# Fitting a minibinder to an archaeal acyltransferase

One lysine on a helix of our target, an archaeal phospholipid:diacylglycerol acyltransferase, meets two acidic side chains and two aromatic rings of a 69-residue minibinder.

Target: MANITIKEVSEKNIPIILGLLYELGRPKPQNDSDVDSFRKLVKKYIIDSDKKIHVAMLDDTKIVGMVSMMFLSRLNRDTSEMYIPELVVLEKYHCQGIGKKLVNSCISLAKENHCHRIRLESGNQRKESHQFYKHLGFEQSALSFTMNLD

Starting binder: GRTRIEFPETRSPDGRTSYRLEVVIEGGWATLTATYTDPDETDITVIDVPESYLADYIRPHESFMRSLQ

Predicted structure:
């Protein structure tokens, strides 16, 4: 059985984080200046006290997935909620419980930070993802609305 | 077959930090191994990517190496 551990990302992992984001279909950089800018954006995310990134490590060296988190405050409530904008497991390593381990690490951190809930969005047609989250204890609770501002 | 590509080590101006990238290509997959060394530690991190995307996955490592200089 493969040994999967979850740990907090460090800045030296930024090149791998950028590569993992391609698995989510994020825009690819068009030149070296774009790559430099994206590296700086990830660095700002890592050092932000209201954001976290966890990575899944196979045998303590191979990164096989990641999850990002934001702690968000709302008016008239003194506890925060956690929002999960990105969760990716490399396709080669799907179906090995890695996504569950990543999300469980988010749940543990949210409890440690006294969050009153965790929220995320999953596209309407992504039924396997919906079942995955339901098995972890999430409920479909609201519709998401998007306006493109290109 | 199996192909191995080693990139030249990049060192910080004070010589205390270094970063090295190795790529092994086999079976349509590329394994990128990054070795980061400073006075306190040596950290080895690995990722597997499809060979067809290798160039796009190398660029972030090159960007990181530039940032050390």
């Amino acid at each position: 059985m493969a040994n999967i551990t979850i740990k907090e990302v460090s800045e030296k992992n930024i090149p791998i984080i950028l590569g993992l984001l391609y698995e989510l279909g994020r825009p690819k950089p068009q030149n070296d200046s774009d790559v430099d800018s994206f590296r700086k954006l990830v660095k700002k995310y890592i050092i932000d006290s209201d954001k976290k990134i966890h990575v899944a490590m196979l045998d303590d060296t191979k990164i096989v997935g990641m999850v990002s988190m934001m702690f968000l405050s709302r008016l008239n409530r003194d506890t925060s909620e956690m929002y999960i904008p990105e969760l990716v497991v490399l396709e080669k390593y799907h179906c090995q419980g890695i996504g569950k381990k990543l999300v469980n690490s988010c749940i543990s951190l949210a409890k440690e930070n006294h969050c009153h809930r965790i929220r995320l969005e999953s596209g309407n047609q992504r039924k396997e993802s919906h079942q995955f989250y339901k098995h972890l204890g999430f409920e479909q609770s609201a519709l998401s609305f998007t306006m493109n501002l290109d | 077959g199996r192909t191995r590509i080693e990139f030249p080590e990049t060192r910080s101006p004070d010589g205390r930090t270094s970063y090295r990238l190795e790529v092994v290509i086999e079976g349509g997959w590329a394994t990128l191994t990054a070795t980061y060394t400073d006075p306190d530690e040596t950290d080895i991190t690995v990722i597997d990517v499809p060979e067809s995307y290798l160039a796009d996955y190398i660029r972030p490592h090159e960007s990181f190496m530039r940032s050390l200089q």

That lysine is K12. Nearby, the binder's fourth strand pairs with the backbone of target T61 and I63, while its helix lies across two target helices.

Structures and outcomes here are computed rather than measured, with each effect drawn from a comparison of predicted interfaces. Every replacement is in the binder, and every mutant is compared with the template, the best design so far.

## Mutant 1

With I to K at positions 44 and 47, predicted binding is far weaker. Both sit on the fourth strand, where I44 only grazes target T61 but I47 nestles against target I16, L20 and L90. No reliable pose emerges, perhaps because that greasy patch cannot accommodate a charge.

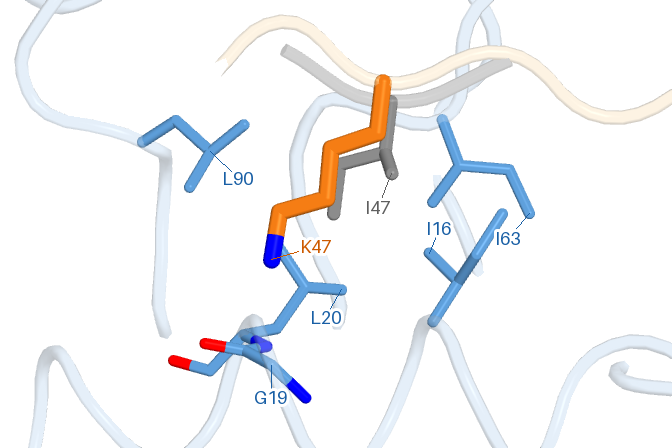
I to K at position 47 beside target I16, L20 and L90, with the old side chain gray, the new one orange and target residues blue. Only one of the repeated predictions is pictured each time, with dashes for its possible hydrogen bonds; the text follows the consensus of the predictions, so the two can differ.

## Mutant 2

Combining Y to K at position 36, E to D at 41, D to N at 48 and F to Q at 64 comes out far behind in the prediction. The binder's Y36, E41 and F64 meet target K12, while D48 forms salt bridges with target K62 and K92. Losing rings and negative charge could matter, but the mutant cannot be placed confidently.

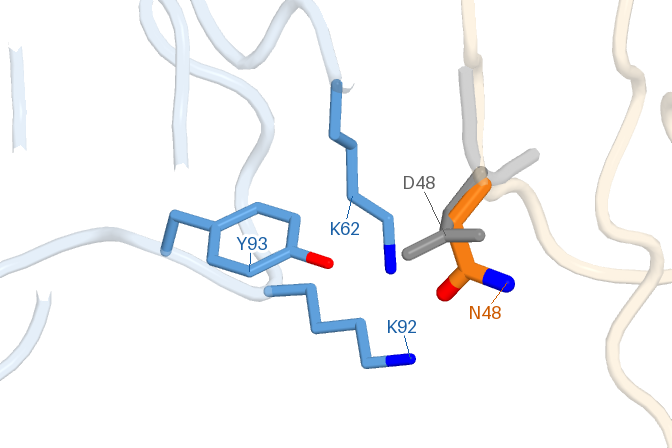
D to N at position 48, overlaid on the template's pose near target K62, K92 and Y93.

## Mutant 3

This mutant carries T to S at position 45, V to I at 46, D to M at 56 and S to E at 63, and it underperforms badly in silico. The first two alter the paired strand. The others remove a salt bridge to target K28 and put an acid where serine hydrogen-bonds to target D36. Without a dependable pose, the cause stays open.

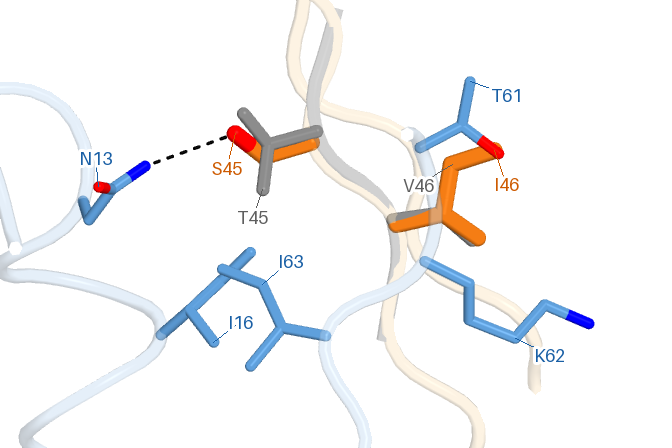
V to I at position 46 and T to S at 45, with target I16, T61, K62 and I63.

## Mutant 4

The modelled interaction gets stronger with W to R at position 29 and Y to W at 57, and this becomes the template. On the binder's helix, W57 trades tyrosine's hydrogen bond to target E23 for packing against target I16, L20 and L90. R29 sits near the like charge of target K92, so the larger ring seems the likelier contributor, though neither is tested alone.

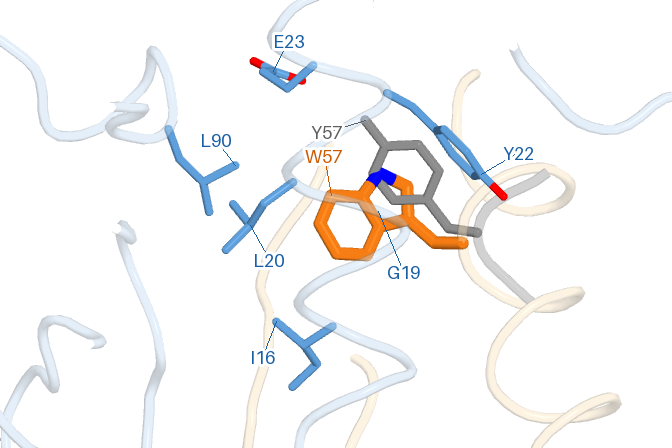
Y to W at position 57 among target I16, L20, E23 and L90.

## Mutant 5

Together, Y to H at position 19 and E to Y at 41 are predicted to be very harmful. The binder's Y19 only brushes the target, whereas E41 pairs with target K12. Losing that salt bridge is a plausible cause, although the mutant's placement is uncertain.

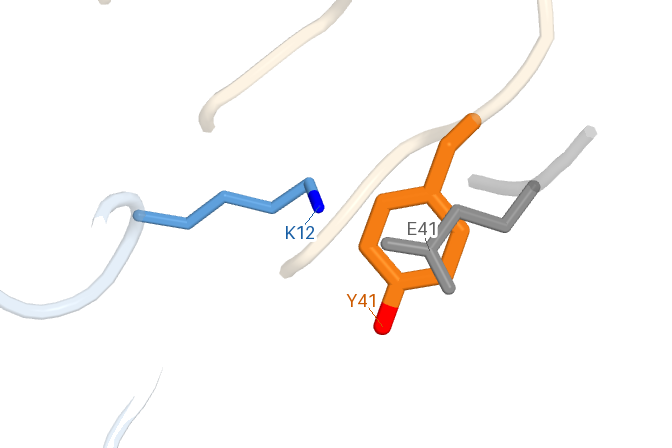
E to Y at position 41 beside target K12.

## Mutant 6

On its own, T to F at position 45 comes out ahead in the prediction and is kept. Threonine on this strand touches target I16 and I63, while phenylalanine retains I63 and reaches target K12 and M57. The longer side chain probably covers more nonpolar surface. The binder's D38 also gains a salt bridge to target K12.

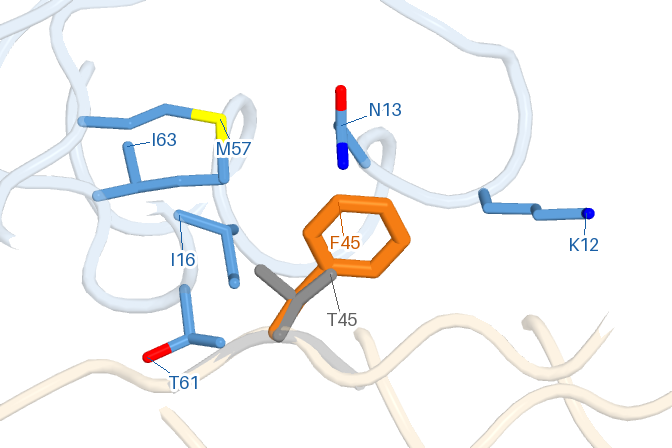
T to F at position 45 with target K12, M57 and I63.

## Mutant 7

A mutant with I to V at position 47, Y to S at 53, D to N at 56 and P to A at 60 outperforms the template in silico. All four carry forward. S53 gains a hydrogen bond to target E23, but V47 loses target L90 and N56 loses the salt bridge to target K28. Removing proline may steady the helix; the contacts alone do not explain the gain.

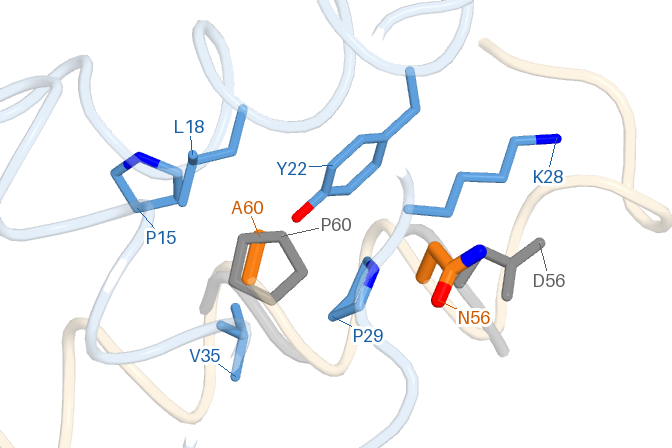
P to A at position 60 and D to N at 56, near target P15, L18, Y22 and K28.

## Mutant 8

Predicted binding is much weaker after E to K at position 41, A to R at 60, F to M at 64 and R to E at 66. No convincing pose remains. The charge reversals may repel target K12, D32 and D36, and arginine seems ill suited to nonpolar target P15 and L18.

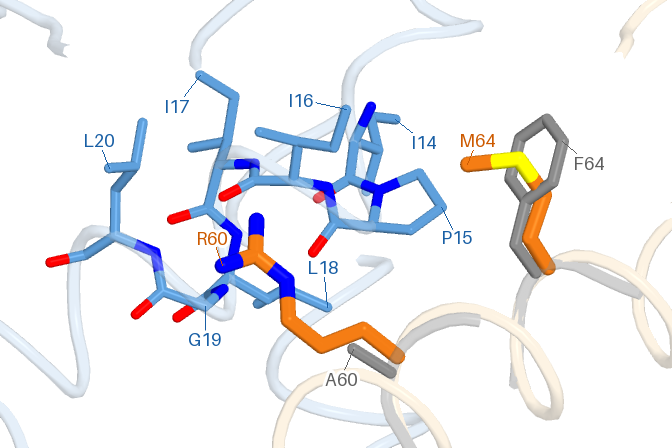
A to R at position 60 and F to M at 64, overlaid on the template's pose near target P15 and L18.

## Mutant 9

A to L at position 60 and S to V at 63 are jointly predicted to be helpful, and both enter the template. Where alanine touches target P15 and L18, leucine spans L18, Y22 and V35. Valine gives up serine's hydrogen bonds and rests against target D32, V35 and D36. Fuller packing along the helix probably outweighs the lost bonds.

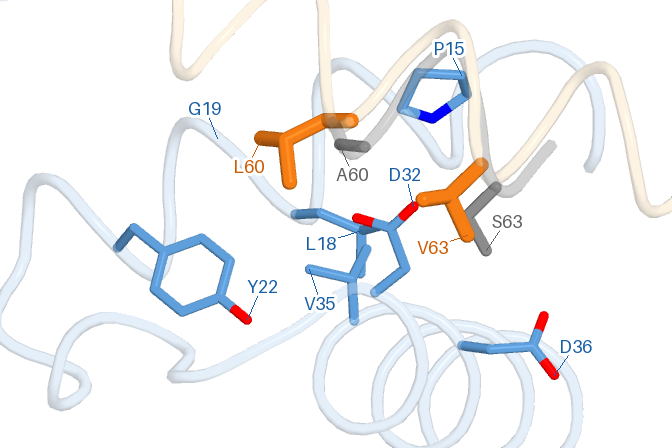
A to L at position 60 and S to V at 63, facing target L18, Y22, V35 and D36.

## Mutant 10

With F to H at position 45 and S to L at 67, the modelled interaction gets far weaker. Histidine hydrogen-bonds to target N13 but loses target K12 and M57, apparently a poor exchange. On the helix, residue 67 shifts from target R39 to D36, which may also contribute.

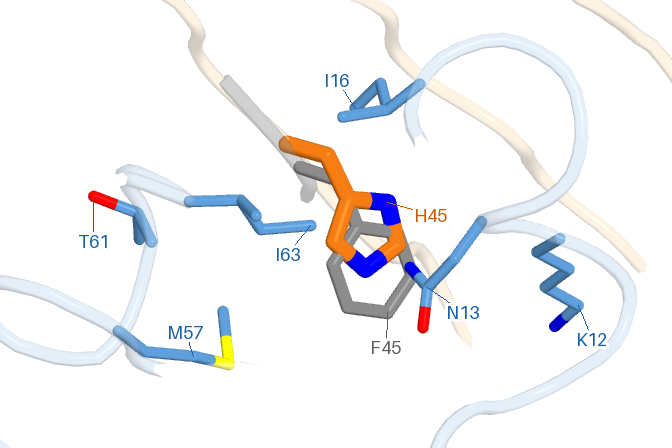
F to H at position 45 with target K12, N13, M57 and I63.

## Mutant 11

I to V at position 44 and F to Y at 64 are predicted to be harmless, and the template stays. Tyrosine preserves the ring's contacts with target I14, P15 and R39 and adds a hydrogen bond to the backbone of target E11. Valine loosens contact with target T61. The effects may be small or may cancel.

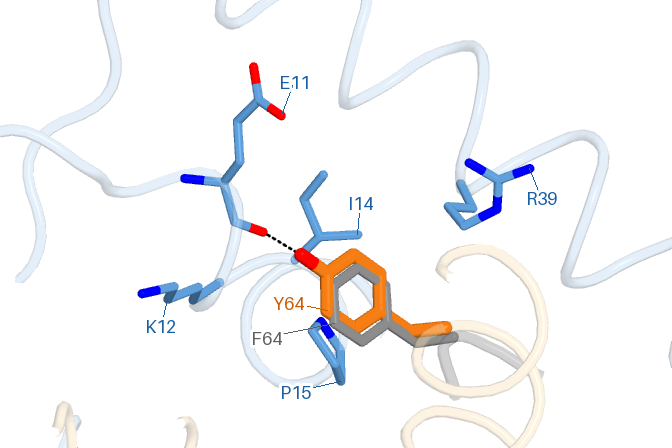
F to Y at position 64 beside target E11, I14, P15 and R39.

## Mutant 12

Pairing R to L at position 59 with F to E at 64 underperforms in silico. Leucine touches target V35 but forfeits arginine's salt bridge to target D32 and hydrogen bond to target N31. Of phenylalanine's partners, glutamate keeps only target P15. Either loss could account for the decline.

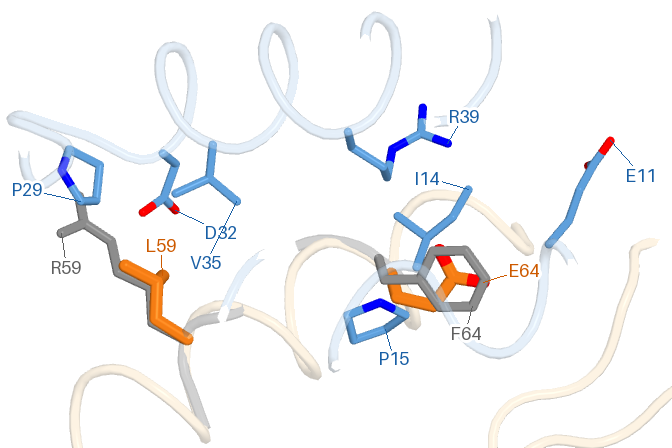
F to E at position 64 and R to L at 59, with target P15, D32, V35 and R39.

## Mutant 13

W to Y at position 57 and F to D at 64 leave this mutant far behind in the prediction, with no trustworthy pose. The starting binder docks with tyrosine at 57, so suspicion falls more on aspartate, which is unlikely to cover target I14 and P15 as a ring does.

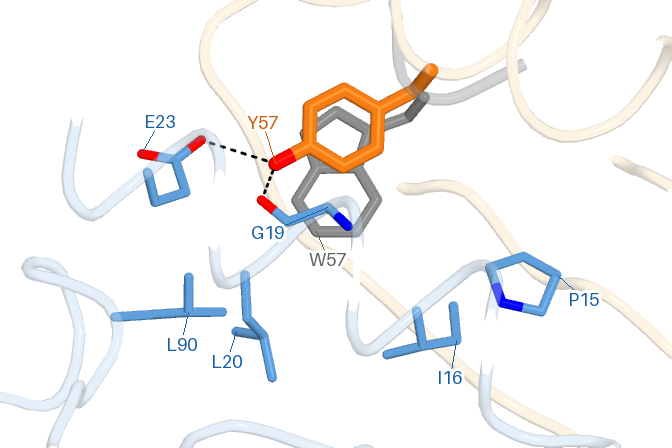
W to Y at position 57 near target I16, G19 and L20.

## Mutant 14

After Y to W at position 36 and F to K at 45, predicted binding is about the same, and neither is kept. W36 still leans on target K12, though without the hydrogen bond. K45 retains target N13 and M57, suggesting that lysine's long carbon chain can stand in for the ring.

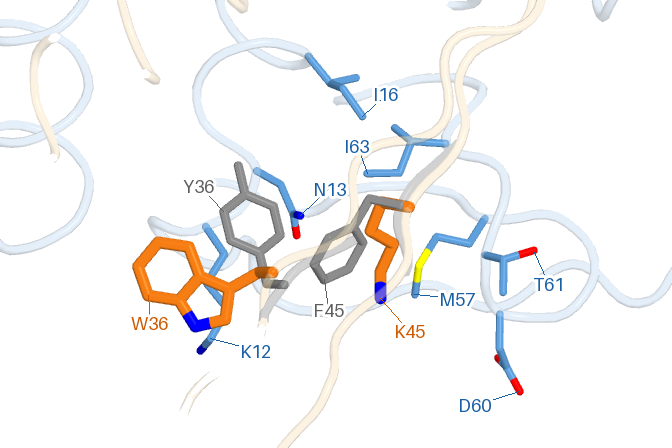
F to K at position 45 and Y to W at 36, with target K12, N13 and M57.

## Mutant 15

The single replacement W to N at position 57 weakens the modelled interaction. Tryptophan lies against target I16 and G19, whereas asparagine hardly reaches G19. Glycine has no side chain, so it probably leaves a hollow that a broad ring fills better.

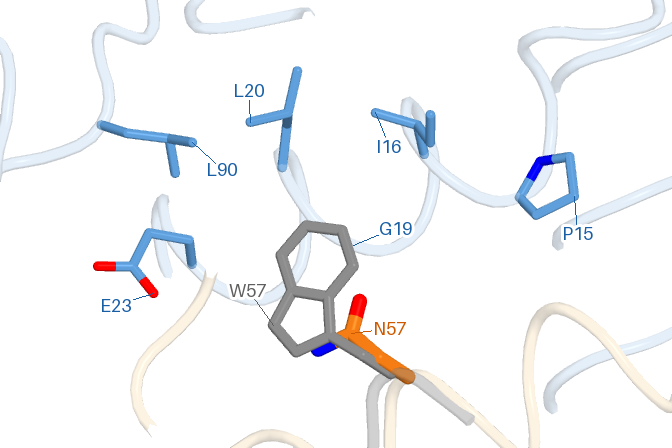
W to N at position 57 opposite target I16 and G19.

## Mutant 16

The mutant with F to D at position 45 and L to A at 60 underperforms heavily in silico. Like histidine, aspartate hydrogen-bonds to target N13 but misses target M57, while alanine gives up target Y22 and V35. Thinner packing on both strand and helix is the likely cause.

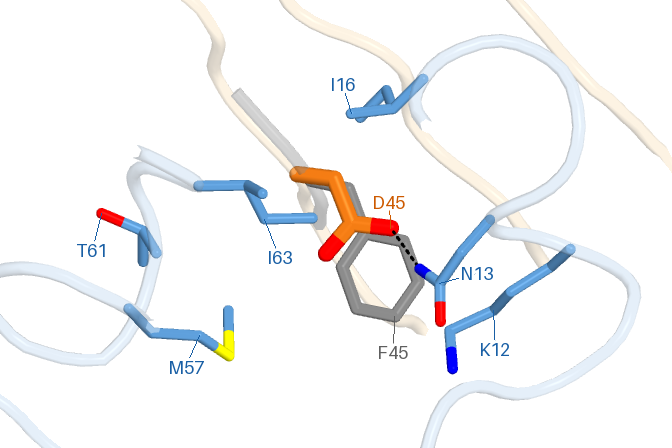
F to D at position 45 with target N13, M57 and I63.

## Mutant 17

D to L at position 43 and R to Y at 66 make predicted binding far weaker. Their respective salt bridges to target K12 and D32 disappear, and neither new side chain finds a firm contact. The binder shifts, suggesting that one or both charge pairs help position it.

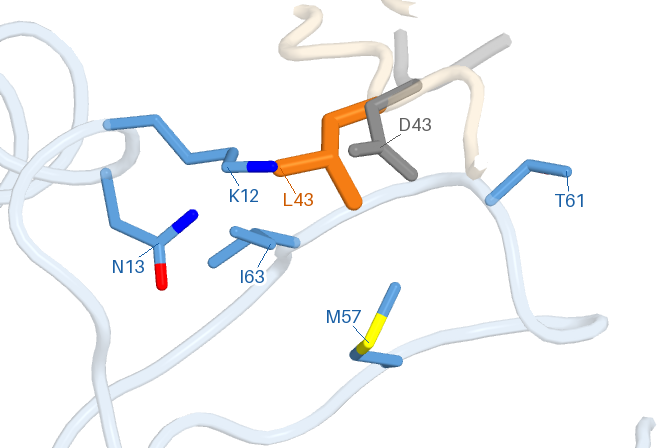
D to L at position 43 near target K12 and N13, with the old binder overlaid on the new pose.

## What this target wants

The best design is mutant 9, which includes the replacements from mutants 4, 6 and 7 and comes out far ahead of the start in the prediction.

Final binder: GRTRIEFPETRSPDGRTSYRLEVVIEGGRATLTATYTDPDETDIFVVDVPESSLANWIRLHEVFMRSLQ

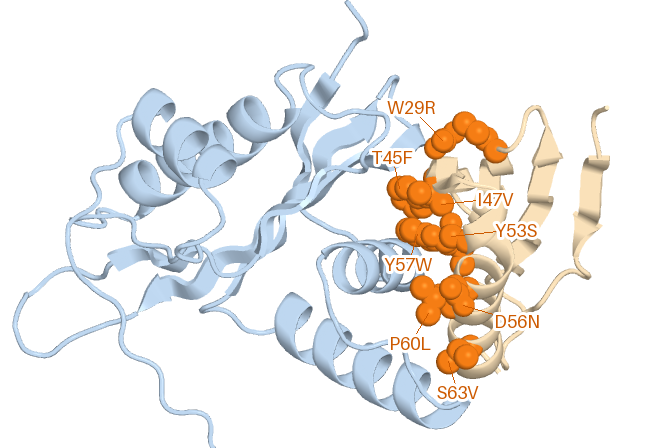
The final complex, with the target pale blue, the binder pale orange and side chains that differ from the start as orange spheres.

The predictions favor a strand that pairs with target T61 and I63 through binder V46, with a nonpolar residue at 47 against target I16. Position 45 appears to need enough reach to touch target M57, as phenylalanine and lysine do.

Along the binder's helix, they favor tryptophan at 57 over target G19, leucine at 60 with valine at 63 around target V35, and phenylalanine or tyrosine at 64 against target P15. Complementary charges surround this core: binder D38 and D43 meet target K12, D48 meets target K62 and K92, and R59 and R66 meet target D32.

They disfavor short polar side chains at 45, 57 and 64, charges at 47 and 60, and removing or reversing the charges facing target K12 and D32. Most of these lessons come from combined replacements, and only positions 45 and 57 are tested alone.